# A helical minibinder on the arginine-rich surface of a flavin reductase

The surface covered by the binder lay on a flavin reductase family protein from Bacillota. Arginines and aromatic side chains lined much of it, beside a short helical stretch of mostly small residues. The binder was a helical miniprotein of 84 residues.

Target sequence: MQIKVNYEDIFERLNGQLPKGVFLNTDFEGKYNTMTIGWALMGICWGQPVVCVAVRFSRYTYELLEQSGKFTLSIPKSGAMTKELSLCGSRSGRDVDKFELCGFKKSNIIDKCDLHIECEVVQKTAMNKDFIEKSIKSRYYRTDDYHMFYFGKITDCYYTKEG

Starting binder: MTLEEIAELYGAEAAEAFYEFARENYDEEDVEELLKLADELSDNKLAFVGTDYFEGFDDFDADELIKNFNIIVDVLDLVYEELQ

In silico complex, binder last:
Amino acid sequence: MQIKVNYEDIFERLNGQLPKGVFLNTDFEGKYNTMTIGWALMGICWGQPVVCVAVRFSRYTYELLEQSGKFTLSIPKSGAMTKELSLCGSRSGRDVDKFELCGFKKSNIIDKCDLHIECEVVQKTAMNKDFIEKSIKSRYYRTDDYHMFYFGKITDCYYTKEG
Amino acid sequence: MTLEEIAELYGAEAAEAFYEFARENYDEEDVEELLKLADELSDNKLAFVGTDYFEGFDDFDADELIKNFNIIVDVLDLVYEELQ
């Protein structure tokens, strides 16, 4: 059962959880993937609510997002799912079935999370390495594995209850 | 950057605690791998602090390790340089 909410009502839930991570999910032609992310922005752009997520070019999620044009953020309850967040952030969906390993039902959401933000990509921009301040570049991009920024308009935002 | 400079920028207690731990527990290969992981997992700090490298460092819990990510990386850079 979905309980629809406005993005303004959940801004603190998303931003409060980002330091520990949220699940970024996408699917394309029956392939489902999730990865843990800690870098996202939420606000107003183009006159509407938008989520911007950062995905390194090396990630399996990048390959899927390029084809699907959509993503969902699933937000765990505070203090929950620490092991799943760690596993989904350090393992590649190319190598392991993260849904099976974590006991997640295959879906565009993580069924153990209670808050979900569904987005359709409306803009993307490759990070321009020539504009990155030097200390940021040396801290976060030693291996030259930059991010694509995906800007997704929010199409649905809801809590889920277990039936 | 020196340990004194790191301590001045971020806080002496955290920098010194992790520096002592790193010098006691890591060889050059450990520090090199940790620096690689810090780069690869900088956008997922929970995965970074959840690696086995932080087992035994009891001064910080996972939240404090995440909060002090920049200190940890600066100290690792220093230790790596010292082990050359």

All structures and binding effects here were model predictions, and experiments might show otherwise. Each variant was made from the current lead, the best design up to that point, and compared with it.

## The helix faces near Arg139, Arg142 and Ser86

When Leu35 to Met and Val73 to Ala were introduced into the starting binder, the prediction was looser binding. Val73 had rested against target Arg139, while Leu35 only grazed target Arg142. The variant had no reliable modelled pose. Alanine may have removed useful nonpolar contact, but the two swaps could not be separated.

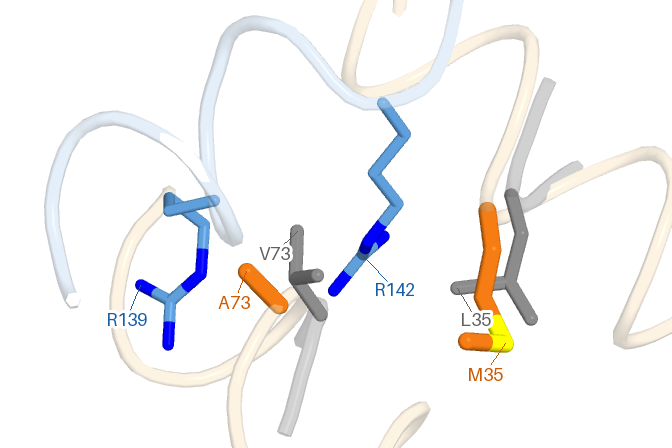
Val73 to Ala and Leu35 to Met near target Arg139 and Arg142, with old side chains gray, new ones orange and target residues blue. In every panel, a dashed line is a polar contact in that particular model; some don't hold up in repeat predictions, and the text doesn't count them.

The Gly50 to Leu variant's predicted grip was far looser than before. Gly50, in helix 4 near target Ser86, had made no lasting contact, yet with leucine the binder could not be placed with confidence. The site probably lacked room for a bulky side chain.

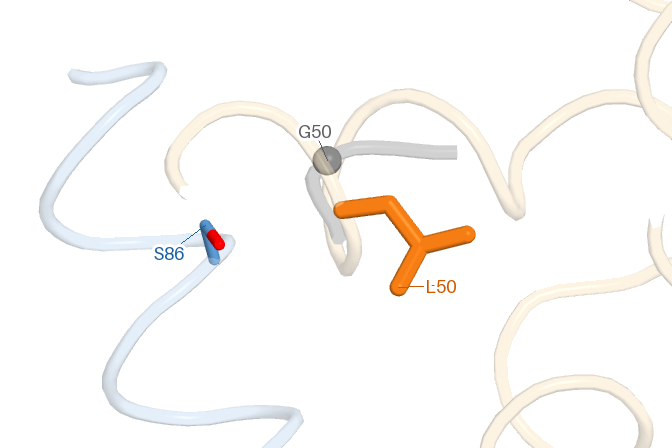
Gly50 to Leu beside target Ser86.

## The stretch from Tyr140 to Thr143

Asp39 to Glu gave a binder computed to hold tighter than the current lead. At this helix 3 position, glutamate kept aspartate's hydrogen bonds to target Arg142 and Thr143, gave up the one to the Tyr141 backbone, and lay along the whole stretch from Tyr140 to Thr143. Its extra methylene probably improved the fit, although binder Asp43 lost its salt bridges to target Arg56 and Arg59. Glu39 was carried forward.

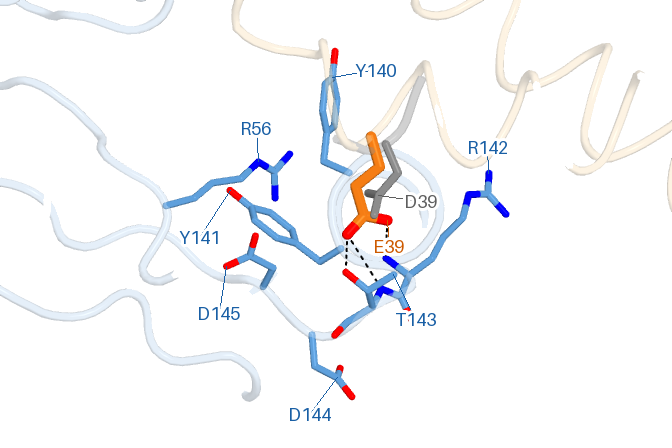
Asp39 to Glu with target Arg56 and the segment from Tyr140 to Asp145.

With Glu39 to Phe and Phe69 to Leu, the binder was expected to bind much less readily, and no dependable pose emerged. Phenylalanine could not accept the hydrogen bonds that Glu39 had received, and leucine replaced a ring that had leaned on target Tyr140. Either loss might have been responsible.

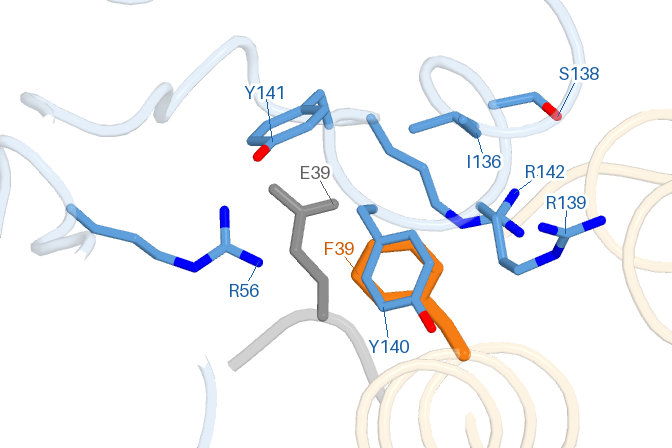
Glu39 to Phe, laid onto the earlier pose, near target Arg56 and Arg139 to Arg142.

## The binder's loop, between Trp39 and Gly89 of the target

Introducing Asn44 to Met and Phe69 to Trp led to looser predicted binding. Asn44 had hydrogen-bonded to the backbone of target Ser86 and Gly89; methionine merely lay against target Met35, Thr36 and Gly89. Trp69, despite its larger ring, hardly reached target Tyr140. Both swaps gave up contacts, so neither could be singled out.

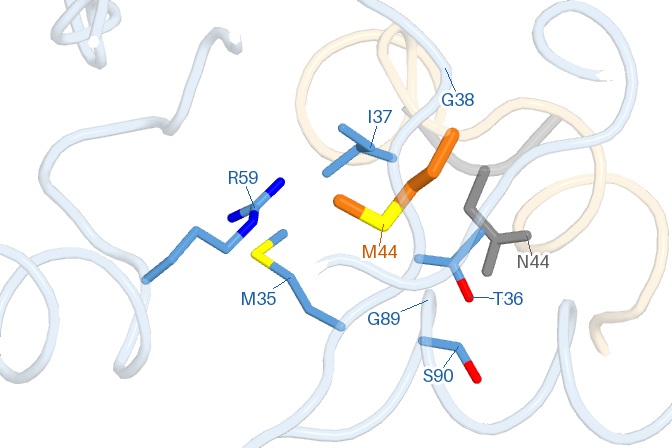
Asn44 to Met among target Met35, Thr36, Gly89 and Ser90.

The variant pairing Asn44 to Glu with Phe69 to Trp had a far looser modelled grip and no trustworthy pose. It differed from the preceding variant only at position 44, so alongside Trp69, glutamate fared worse than methionine. A carboxylate probably suited this pocket poorly, since it could not donate hydrogen bonds to backbone carbonyls.

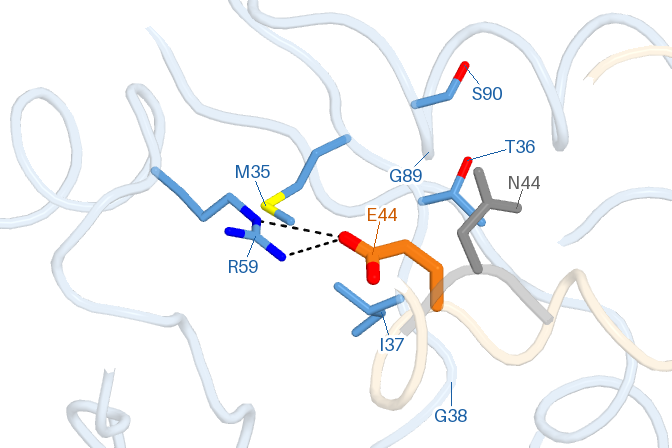
Asn44 to Glu near target Thr36, Arg59, Gly89 and Ser90.

Ser42 to Ala was predicted to bind more loosely than the current lead. Alanine still touched target Tyr140 but lacked serine's hydrogen bond to target Arg56. Because only a hydroxyl had been removed, that bond was the likeliest explanation.

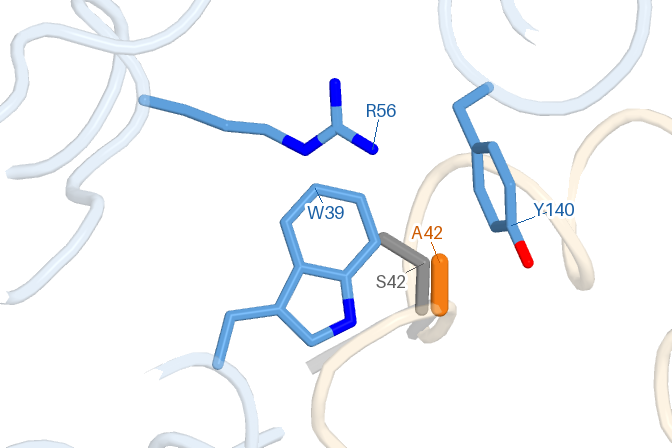
Ser42 to Ala with target Trp39, Arg56 and Tyr140.

Carrying Ser42 to Asp and Ile66 to Trp, the binder was computed to bind far less readily, and its placement became uncertain. Aspartate might have paired with target Arg56, but it also brought charge next to aromatic rings. Tryptophan added bulk where Ile66 had met target Pro19. Crowding at either site was plausible.

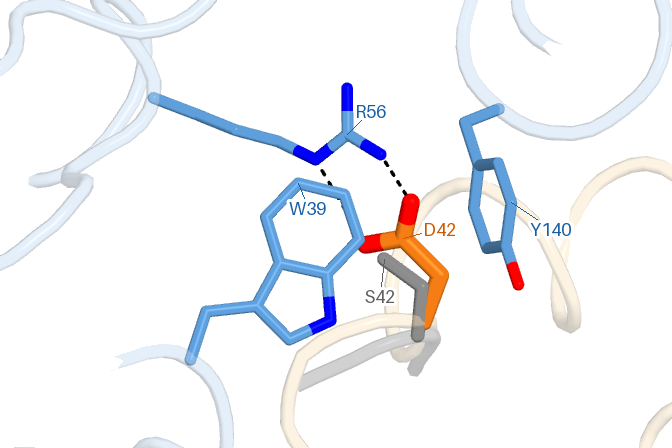
Ser42 to Asp with target Trp39, Arg56 and Tyr140.

When Glu40 to Ser and Asn44 to Ser were introduced, tighter binding was predicted. Ser40 kept the backbone hydrogen bond to target Arg59, while Ser44 touched target Gly89 without asparagine's hydrogen bonds. Nearby, binder Asp43 regained its salt bridge to Arg59 and hydrogen-bonded to target His147. Smaller side chains may have let the loop settle, though neither was tested alone. Both serines joined the lead.

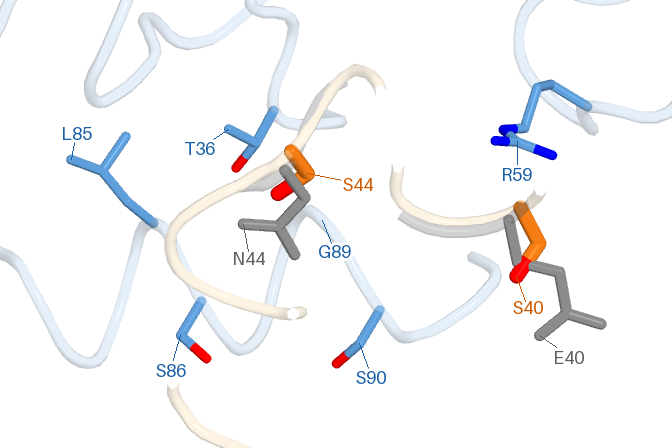
Asn44 to Ser and Glu40 to Ser near target Thr36, Arg59, Ser86 and Gly89.

## Helices 4 and 5 and the charged centre

The Leu46 to Ile and Asn70 to Asp variant's computed grip was tighter than before. Ile46 covered the same target residues as leucine: Lys20, Thr82 and Leu85. Asp70 turned a neutral hydrogen bond with target Arg139 into a salt bridge. That charge pairing offered the clearest explanation, but better shape fit from isoleucine could not be excluded. Both swaps were kept.

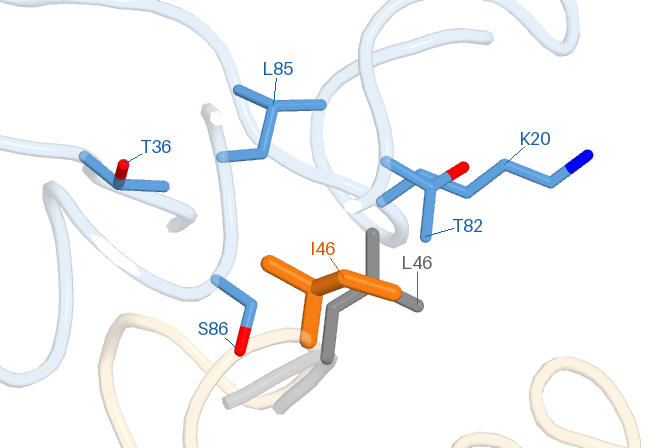
Leu46 to Ile against target Lys20, Thr82 and Leu85.

Asp43 to Thr yielded a binder predicted to be looser than the current lead. Threonine preserved the backbone hydrogen bond to target Gly38 and the contact with target Trp39. It lost the salt bridges to target Arg56 and Arg59 and the hydrogen bond to His147, suggesting that this basic site favored a carboxylate.

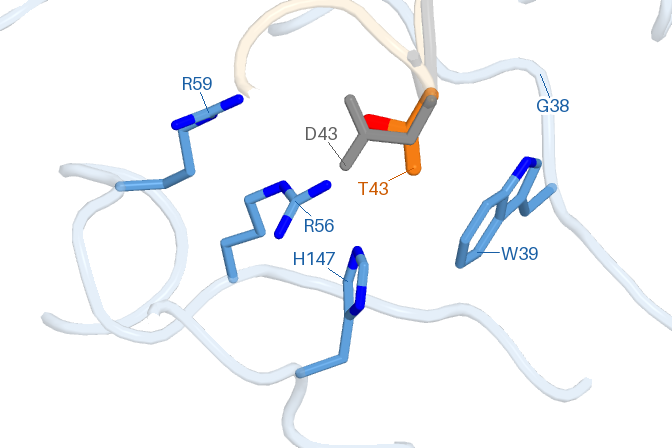
Asp43 to Thr among target Gly38, Trp39, Arg56, Arg59 and His147.

With Phe69 to Leu and Asp70 to Val, the binder was expected to bind far less readily, and the model settled on no firm pose. Valine could not form Asp70's salt bridge to target Arg139. Phe69 had only brushed the target in this lead, although its ring might also have supported the binder's own fold.

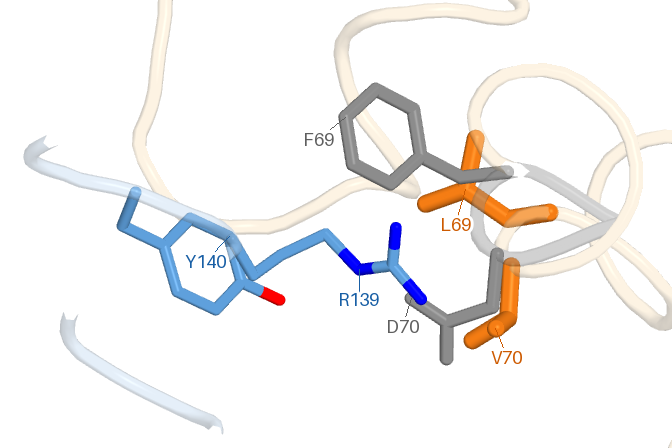
Asp70 to Val and Phe69 to Leu, laid onto the earlier pose, beside target Arg139 and Tyr140.

Introducing Glu39 to Arg and Ser44 to Ala brought much looser predicted binding. Ala44 touched target Thr36 just as serine had. Arg39 lost glutamate's hydrogen bonds to target Arg142 and Thr143 and placed a positive charge close to Arg142. The charge reversal was the likelier cause, though it was not isolated.

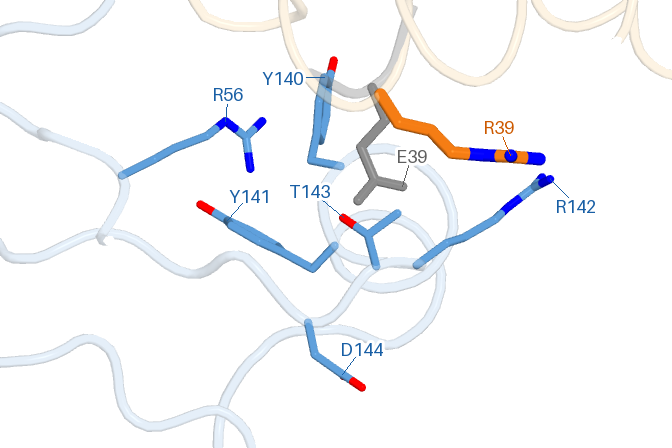
Glu39 to Arg with target Arg56 and Tyr140 to Asp144.

## The surfaces around Ser90, Arg56 and Tyr140

The Leu41 to Trp and Ala47 to Ile variant's modelled grip was far looser than before. Trp41 pressed on target Ser90, which leucine had scarcely reached. Ile47 kept alanine's contacts with target Gly89 and Ser90 but lost Ser86, and binder Asp43 came away from target Trp39. The added bulk may have propped the binder off this shallow surface.

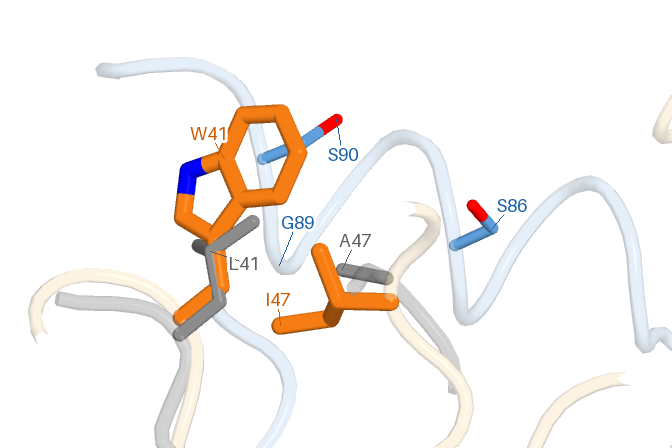
Ala47 to Ile and Leu41 to Trp against target Ser86, Gly89 and Ser90.

Ser40 to Gln with Ser42 to Glu was predicted to bind far more loosely than the current lead. Gln40 added hydrogen bonds to target Arg59, Thr143 and Asp145. Glu42 bonded to target Trp39 through its side chain but lost serine's bond to Arg56. The contacts alone did not explain so large a drop; fitting longer polar side chains into the interface may have been costly.

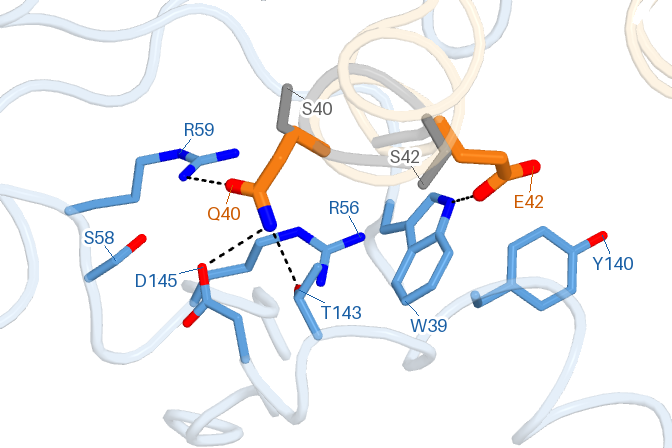
Ser40 to Gln and Ser42 to Glu near target Trp39, Arg56, Arg59, Thr143 and Asp145.

Given Ser42 to Thr and Phe69 to Val, the binder was computed to bind much less readily. Thr42 retained the hydrogen bond to target Arg56 but lost the backbone bond to target Trp39, and neighboring Asp43 lost its salt bridge to Arg56. Val69 made no lasting target contact. Threonine's methyl may have disturbed the loop, or valine may have loosened the binder's own packing.

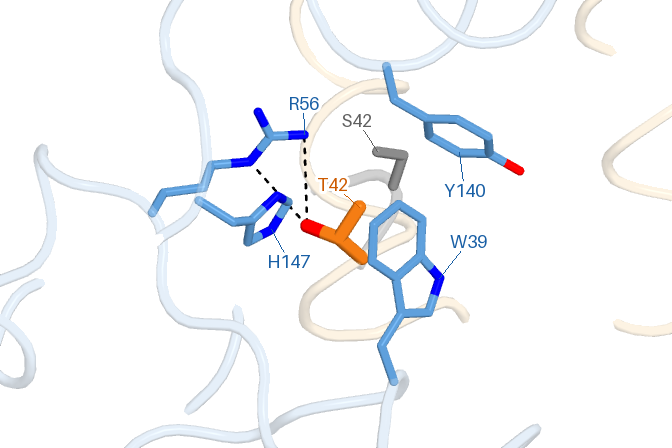
Ser42 to Thr among target Trp39, Arg56, Tyr140 and His147.

When Ser42 to Ala and Lys45 to Ile were introduced, the prediction was far looser binding, without a credible pose. Alanine again removed the hydroxyl that bonded to target Arg56. Lys45 had made no stable target contact. Isoleucine may have deepened the penalty seen with Ala42 alone, but the lead had changed since that comparison.

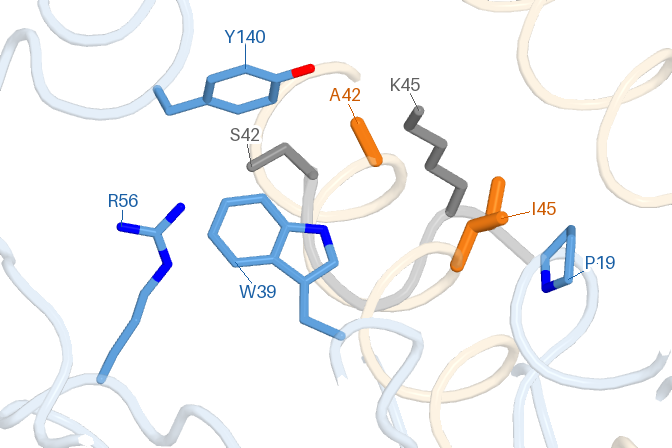
Ser42 to Ala and Lys45 to Ile, laid onto the earlier pose, near target Pro19, Trp39, Arg56 and Tyr140.

The Lys45 to Arg and Gly50 to Ser variant's predicted grip was about the same as before. Arg45 gained a hydrogen bond to target Tyr140, and Ser50 gained one to target Ser86. These bonds perhaps only replaced bonds to water. Position 50 accommodated serine in this pairing, but the lead stayed unchanged.

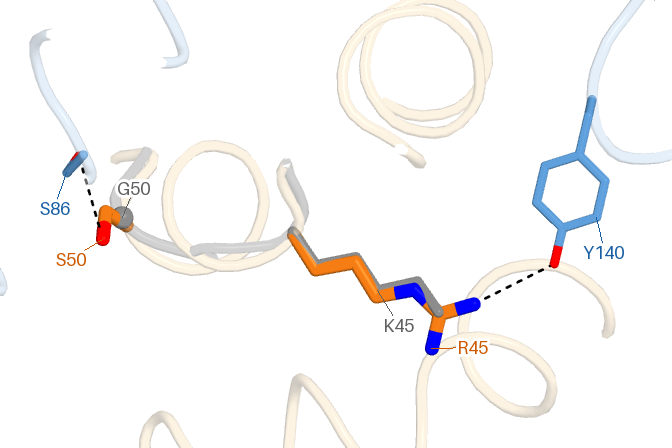
Gly50 to Ser and Lys45 to Arg beside target Ser86 and Tyr140.

## The whole interface

The best design combined Asp39 to Glu, Glu40 to Ser, Asn44 to Ser, Leu46 to Ile and Asn70 to Asp. It was predicted to bind far better than the starting binder, with a confidently modelled interface.

Final binder: MTLEEIAELYGAEAAEAFYEFARENYDEEDVEELLKLAESLSDSKIAFVGTDYFEGFDDFDADELIKNFDIIVDVLDLVYEELQ

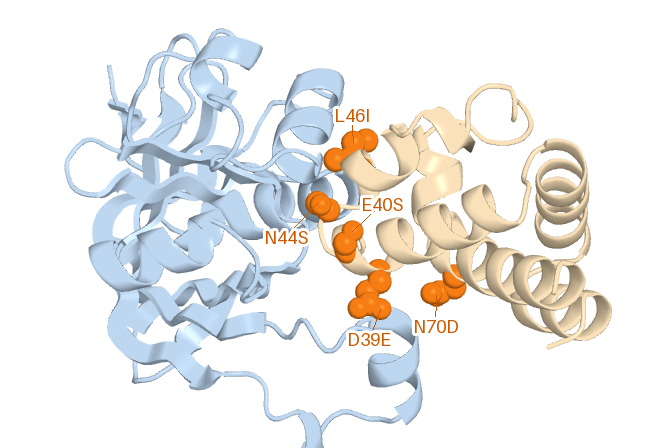
The final complex, with the target pale blue, the binder pale orange and side chains that differ from the start as orange spheres.

The predictions favored acidic side chains facing this basic surface. Binder Glu39 lay along target Tyr140 to Thr143, and Asp43 paired with target Arg56 and Arg59; swaps made singly supported both choices. On helix 5, Asp70 and Asp74 met target Arg139, Asp77 met Arg142, and Asp63 met Lys20, although the last three were never varied.

Around those charges, the predictions favored compact residues. Every variant that replaced binder Ser42, the partner of target Arg56, did worse. Serine at binder positions 40 and 44 was favored as a pair. Nonpolar contact came from Ile46 against target Lys20, Thr82 and Leu85, Ala47 against Ser86, Gly89 and Ser90, and Val73 against Arg139.

The predictions disfavored a neutral threonine at binder position 43 and a bulky leucine at 50. Paired swaps also argued, less directly, against a positive or aromatic residue at 39, glutamate at 44, added bulk at 41 and 47, and replacing Phe69. Extra hydrogen bonds did not by themselves improve predicted binding; the favored pattern was well-placed carboxylates with small neighbors that let the binder sit close.